The target is ketopantoate reductase, a bacterial enzyme of pantothenate biosynthesis. The site is a mostly hydrophobic patch of helices and loops in the C-terminal part of the chain, with charged residues around its edge.

Target sequence: MKLLIYGAGTIGTAYGWLVSCNNEVDFYGKSDTEKEITISYKDLRKRSTMYQTMKFERRIITHIEDHYDAIIVAVNRFQLCSVLPHLKELKNKTKYFVFMQNNWNIKNEIDPYLSQDDYLIAFPSSIGGGRDEKGLHIIIFDEATRLGGSSIYLPHFSSLLQNSSINITVDKNIFEWLKVHYLQQAITAGVIAEYGSFENVITNPNAIKKMVLAFREGIQVCRLLGVRTYRIFPAYLFNLPVFLIARILQKIFSEQNTLDMIINHMKKGYSEWVVGYREVLNAGRSLGLPMSVWGSYEKYIDLT

Starting minibinder, 79 residues: SRRLRVEVLVPDDDDDDGRRRRLTLDVDLSDSSFEILFHLLAFYIMAGGSEEAFARIVEALRDAGNDDLLERFIDLARD

This is the structural model for those sequences.
Amino acid sequence: MKLLIYGAGTIGTAYGWLVSCNNEVDFYGKSDTEKEITISYKDLRKRSTMYQTMKFERRIITHIEDHYDAIIVAVNRFQLCSVLPHLKELKNKTKYFVFMQNNWNIKNEIDPYLSQDDYLIAFPSSIGGGRDEKGLHIIIFDEATRLGGSSIYLPHFSSLLQNSSINITVDKNIFEWLKVHYLQQAITAGVIAEYGSFENVITNPNAIKKMVLAFREGIQVCRLLGVRTYRIFPAYLFNLPVFLIARILQKIFSEQNTLDMIINHMKKGYSEWVVGYREVLNAGRSLGLPMSVWGSYEKYIDLT
Amino acid sequence: SRRLRVEVLVPDDDDDDGRRRRLTLDVDLSDSSFEILFHLLAFYIMAGGSEEAFARIVEALRDAGNDDLLERFIDLARD
């Protein structure tokens, strides 16, 4: 297969790297985009407890002249709207697009430019981490990459990922799942703003209980937007008693590897999650919901 | 994907005869470890933290060959 990675950031480079042993992969970038990148990785699929390091040579192109089997769109979620006109011009250079962003209204953003037959959604659950001046620092999870969309090419992309040992889950209702999943990232910004760190939250039973109540308000926003939350983890478990949910979350998040992963992810994504926090808050208020608990974090976000 | 299924009998508080009801768990092992552990812990706590529930979860995880989840569940349940 011949693939184009549109966006040479962390997620695009990681997925391009993982599939490059079985596919020809080009990266669309500027002429100064670094060709050789160091990848420091831990592979939980192989029960690795140690980071390994390798050098990966990216084939950077500055002009898209070739035909590709797929174009993987991995630009930052805030750049999606600005690149969509160019992606529309590229329809004849690919069989399909794969969008890897987590935007809350991603379907409404894409559909003015592309038909539902032109694209897939791939939520990159198999990869976590970031990039600095030394290269990529990633964890490869055993968790499946979640695929969805109406394109006839869904089986083609599923096989492409599986051939590179990337687990997949097909979700017939991917856009609904994305809205619920977005709540997890969005609420974390508010929680950190009030309590200073996620570690402070997990050691404070009242902070966890407040977070559970706020998350229920986010689920209600999704429900009023037409999401079938009763079918989507974790939303359908948030009908349990608050004390039970809070105890379970405290146990899981107190596990050191889990806590460290959340803390590291939040160091690099806090400002992005503030945007997500405000999106959910504003949507809830526009729908006539008081958002009293979710909204109580807002004054702390304004102070930062 | 591989399903993990666990059942235990728990006291039925609505039945003075001492009858017991069936509590069941059914999870997809292709889901995230966060999702699987959430369900395992919820099931274990709802079963009253019983030694029977603990043993059945451990056996099911062993039979599925998921040593990472097995060790994590044991640590989290005994904490």

None of these binders has been made or assayed, so every structure and outcome is a prediction.

At the start, the binder's first helix lays Phe34, Glu35, Phe38, His39, Leu41 and Ile45 against a target surface that includes Phe233, Leu237, Leu244, Ile248, Leu249 and Ile252. Its third helix reaches target Lys251 and Glu255. Each step makes swaps in the reference, meaning the best design so far, and is judged against it. Swapped residues always belong to the binder.

The first step puts leucine in place of Glu35, which rests on target Phe233, and tyrosine in place of Asp67, a third-helix residue that grazes target Arg47. The design ranks far lower and is dropped. It no longer settles into a reliable position on the target, so there are no new contacts to interpret, and neither swap can be blamed alone.

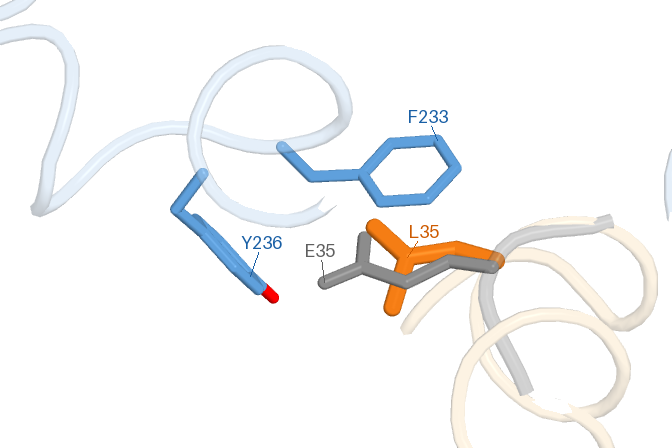
Leucine in place of Glu35 near target Phe233 and Tyr236, with the old side chain gray, the new one orange and target residues blue. These views use one predicted model apiece and draw its polar contacts as dashes; the text counts only contacts that most of the models share.

Step two tries proline in place of Ser32, which sits in the loop before the first helix and leans on target Glu143. The modelled interaction gets much weaker. Proline makes no lasting contact, and binder Phe34 and Leu41 lose target Leu249 and Ile248 respectively, although binder Ile45 and Met46 gain some packing. Proline's rigid backbone may change how the following helix sits on the patch.

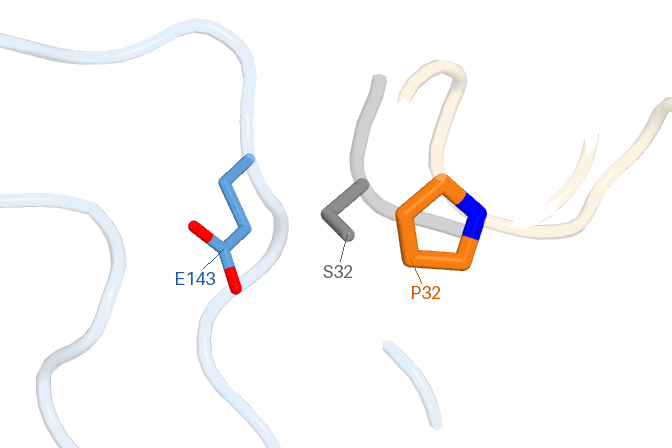
Proline in place of Ser32, shown with target Glu143.

Next come lysine in place of His39 and phenylalanine in place of Leu76. The histidine touches target Phe233, Tyr236 and Leu237 and hydrogen-bonds to the tyrosine, while Leu76, in the third helix, has a backbone hydrogen bond to target Lys251. The ranking is about the same, so the reference stands. Lysine keeps Phe233 and the hydrogen bond but gives up the other packing, and phenylalanine lies against target Lys251 and Ile252. The losses and gains may cancel.

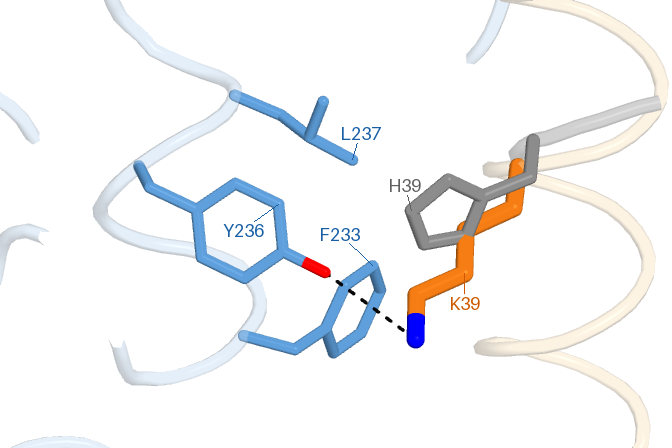
Lysine in place of His39, with target Phe233, Tyr236 and Leu237.

Step four pairs valine in place of Ser30, a loop residue that brushes target Ala144 and Thr169, with aspartate in place of Glu35, on target Phe233. This design is predicted to bind more weakly. Valine makes a backbone hydrogen bond with Ala144 and packs against it and target Asn167, and aspartate still touches Phe233. However, binder His39 loses its packing against target Tyr236 and Leu237, which may cost more than the loop gains.

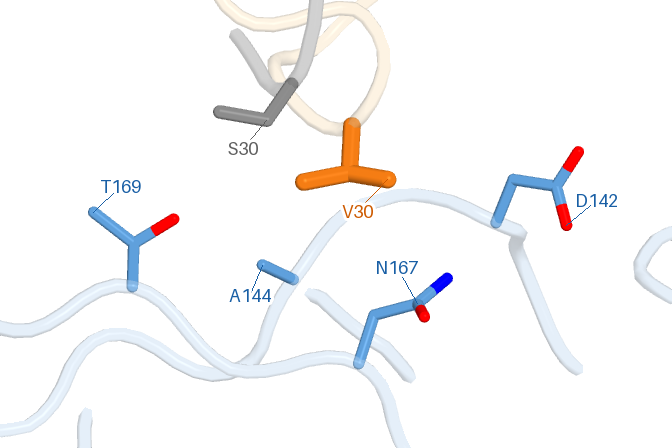
Valine in place of Ser30, with target Asp142, Ala144, Asn167 and Thr169.

Step five puts alanine in place of Asp31, a loop residue with no consistent target contact. The design ranks higher and becomes the reference. Alanine only grazes target Glu143, so direct contact explains little. One plausible reason is that removing a negative charge eases repulsion from target Asp142 and Glu143.

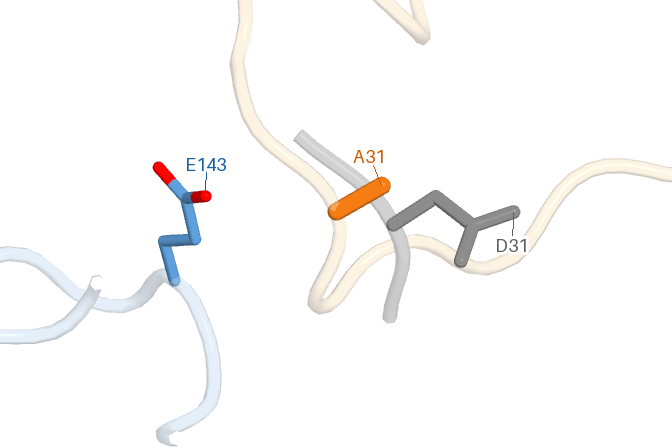
Alanine in place of Asp31, beside target Glu143.

With Ala31 carried forward, step six puts leucine in place of both Ile45 and Met46, late in the first helix. Ile45 rests on target Leu244, and Met46 just reaches target Leu240. The modelled interaction gets stronger, and both swaps join the reference. Leu45 keeps Leu244, while Leu46 settles against Leu240 and Leu244, though binder Arg72 loses a hydrogen bond to target Thr258. A closer fit between aliphatic side chains is the likely reason, but the credit belongs to the pair.

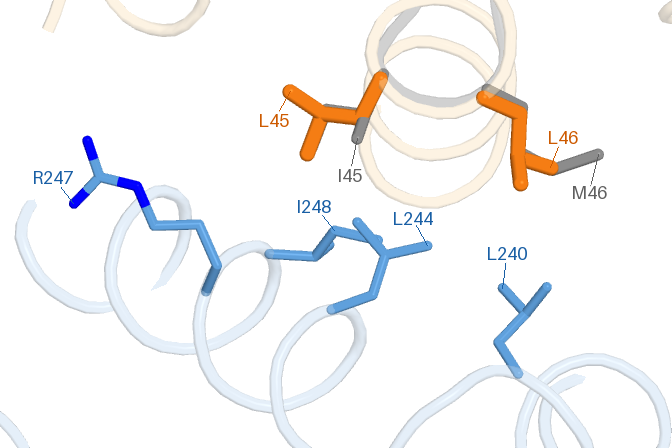
Leucines in place of Ile45 and Met46, with target Leu240, Leu244, Arg247 and Ile248.

Step seven tries glutamine in place of Asp28, a strand residue without a regular target partner, and serine in place of Phe38. That ring now lies among target Phe233, Leu237, Phe238, Ile248, Leu249 and Ile252. The result is predicted to bind far more weakly. Glutamine finds no partner, serine retains only Phe233, and binder Phe34, Leu37 and His39 lose packing too. A small polar side chain probably leaves this hydrophobic hollow unfilled.

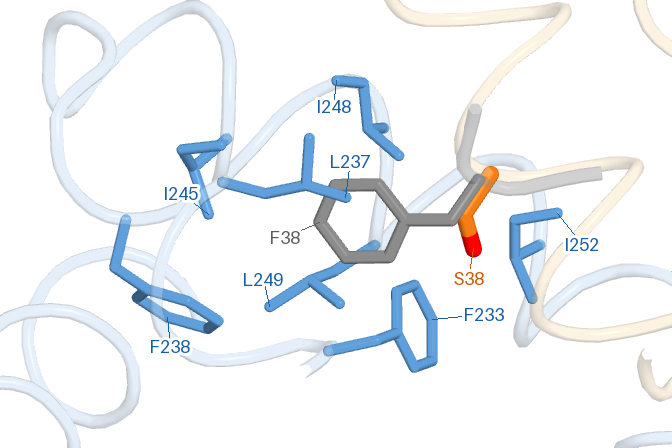
Serine in place of Phe38, among target residues including Phe233, Leu237, Ile248 and Ile252.

In step eight, the only swap is tyrosine in place of Glu35, the neighbor of target Phe233. The design ranks lower. Tyrosine still touches Phe233, and binder Leu45 gains target Ile248, so the contacts do not explain the drop. An aromatic neighbor on the target does not necessarily call for an aromatic partner.

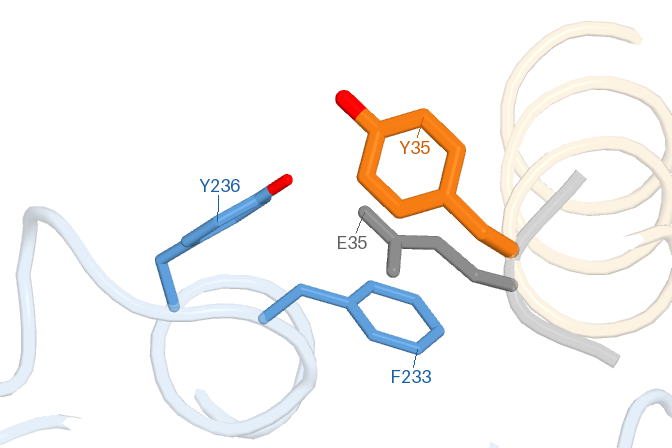
Tyrosine in place of Glu35, with target Phe233 and Tyr236.

Step nine puts aspartate in place of Ser30, which in this reference shares a backbone hydrogen bond with target Ala144. It also puts arginine in place of Asp75, a third-helix residue with no persistent target contact. Predicted binding is essentially unchanged, and neither swap is kept. Aspartate preserves the backbone bond, and arginine forms a salt bridge with target Glu255. Such a bridge may do little more than repay the cost of taking its charges out of water.

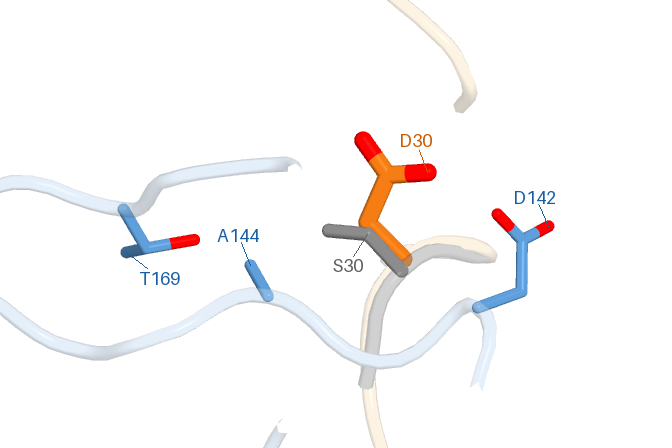
Aspartate in place of Ser30, with target Asp142, Ala144 and Thr169.

Step ten again uses arginine in place of Asp75, now with aspartate in place of Ser33 at the start of the first helix. Neither original residue reliably touches the target. The design ranks about level with the reference, which stays. Asp33 finds no partner, and Arg75 again bridges to target Glu255. Binder Arg72 already pairs with that glutamate, so another arginine may be redundant.

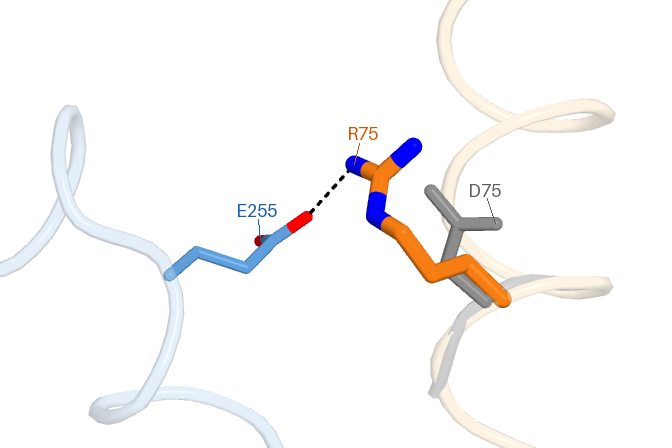
Arginine in place of Asp75, with target Glu255.

Step eleven combines valine in place of Ala42, which skims target Leu240 and Ile248 from the first helix, with glycine in place of Ala77, which skims target Lys251 from the third. The modelled interaction gets weaker. Valine presses against Leu240, but binder Leu46 loses both Leu240 and Leu244, and glycine has no stable contact. The branched valine may crowd its neighbor off the target, or glycine may loosen its helix.

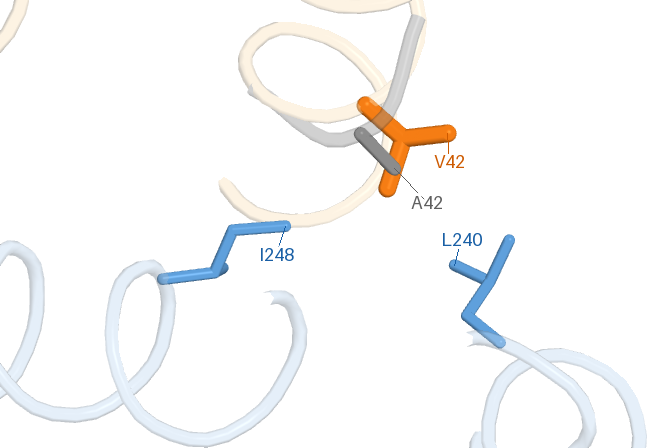
Valine in place of Ala42, with target Leu240 and Ile248.

Step twelve tries glutamine in place of Leu41, which lies against target Ile248, Lys251 and Ile252. This variant is predicted to bind more weakly. Glutamine holds only Ile248, and binder Leu37 also loses Ile252, despite new packing by binder Leu45 and Leu76. A polar amide seems a poor substitute for leucine on a surface made largely of hydrocarbon.

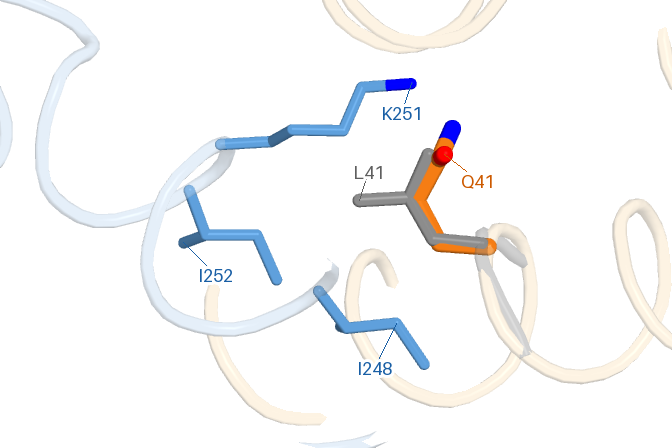
Glutamine in place of Leu41, with target Ile248, Lys251 and Ile252.

Step thirteen puts asparagine in place of Ser30, the backbone partner of target Ala144, and leucine in place of Phe38, in the hollow lined by target Phe233 and its hydrophobic neighbors. The design ranks lower. Asparagine keeps the backbone bond. Leucine reaches target Phe233, Leu237, Ile248 and Ile252 but misses Phe238 and Leu249, which suggests that the hollow needs size as well as hydrophobicity, although the swaps are not separated here.

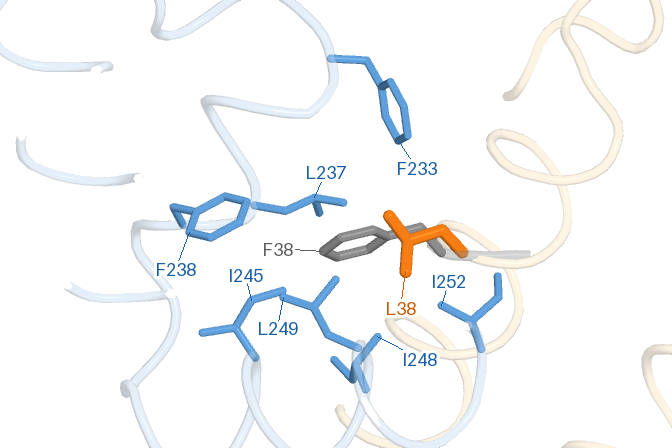
Leucine in place of Phe38, among target residues including Phe233, Phe238, Leu249 and Ile252.

Step fourteen puts tyrosine in place of Phe38, in that same hollow, and methionine in place of Ala77, which lightly touches target Lys251. The modelled interaction becomes far weaker. Tyrosine keeps the ring's partners except target Phe238, methionine makes no lasting contact, and binder Leu37 and Leu76 lose some packing. Burying a hydroxyl among nonpolar groups is a likely cost, though the methionine may contribute.

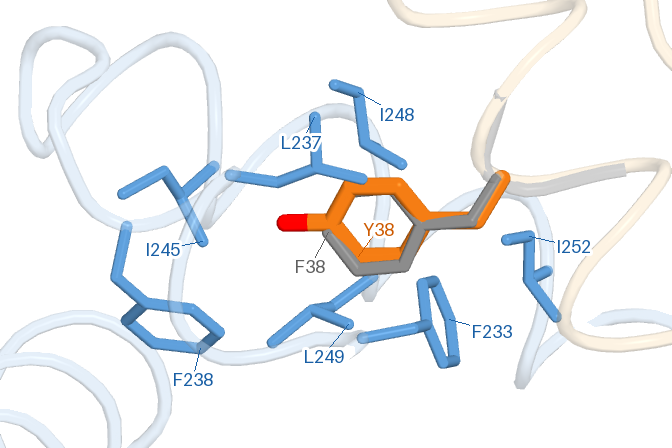
Tyrosine in place of Phe38, among target residues including Phe233, Leu237, Phe238 and Leu249.

Step fifteen tests aspartate in place of Ser30 by itself, at the backbone hydrogen bond to target Ala144. The ranking hardly moves, and the reference is retained. The bond survives, as it does with valine and asparagine, presumably because a link between backbones depends little on the side chain.

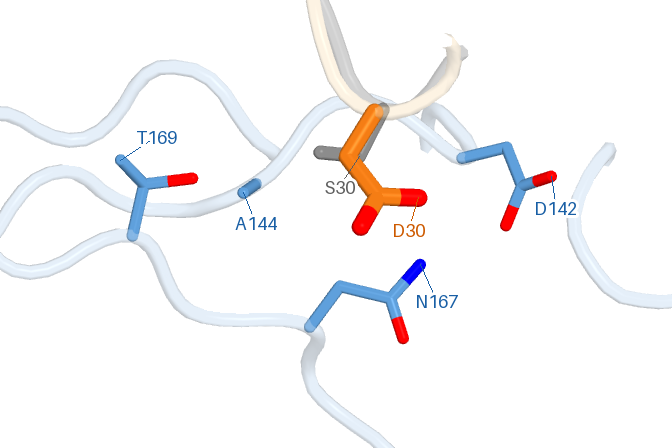
Aspartate in place of Ser30, with target Asp142, Ala144, Asn167 and Thr169.

The best design overall is the one from step six, with alanine in place of Asp31 and leucines in place of Ile45 and Met46. It is predicted to bind far more tightly than the start, and its interface is modelled with confidence.

Final sequence: SRRLRVEVLVPDDDDDDGRRRRLTLDVDLSASSFEILFHLLAFYLLAGGSEEAFARIVEALRDAGNDDLLERFIDLARD

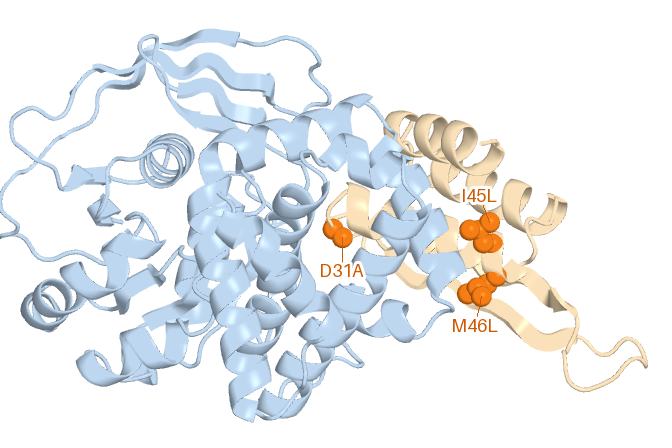
The final complex, with the target pale blue, the binder pale orange and the side chains that differ from the start as orange spheres.

For this target, the predictions favor a helix with a closely fitted hydrophobic face. Binder Phe38 sits at its center, supported by Phe34, Leu37 and Leu41 around target Ile252 and by His39 at target Tyr236. Leucines at binder positions 45 and 46 extend that face over target Leu240 and Leu244. At the edges, the favored binder has alanine rather than aspartate at 31, keeps Ser32 and Glu35, and meets target Glu255 and Lys251 through Arg72 and Leu76. Position 30 accepts serine or aspartate, and an extra salt bridge from position 75 brings no evident gain.

The predictions argue against proline at 32, tyrosine at 35 and polar glutamine at 41, each tested alone. On the less direct evidence of paired swaps, they also favor keeping alanine at 42 and 77, and avoiding anything smaller or more polar than phenylalanine at 38.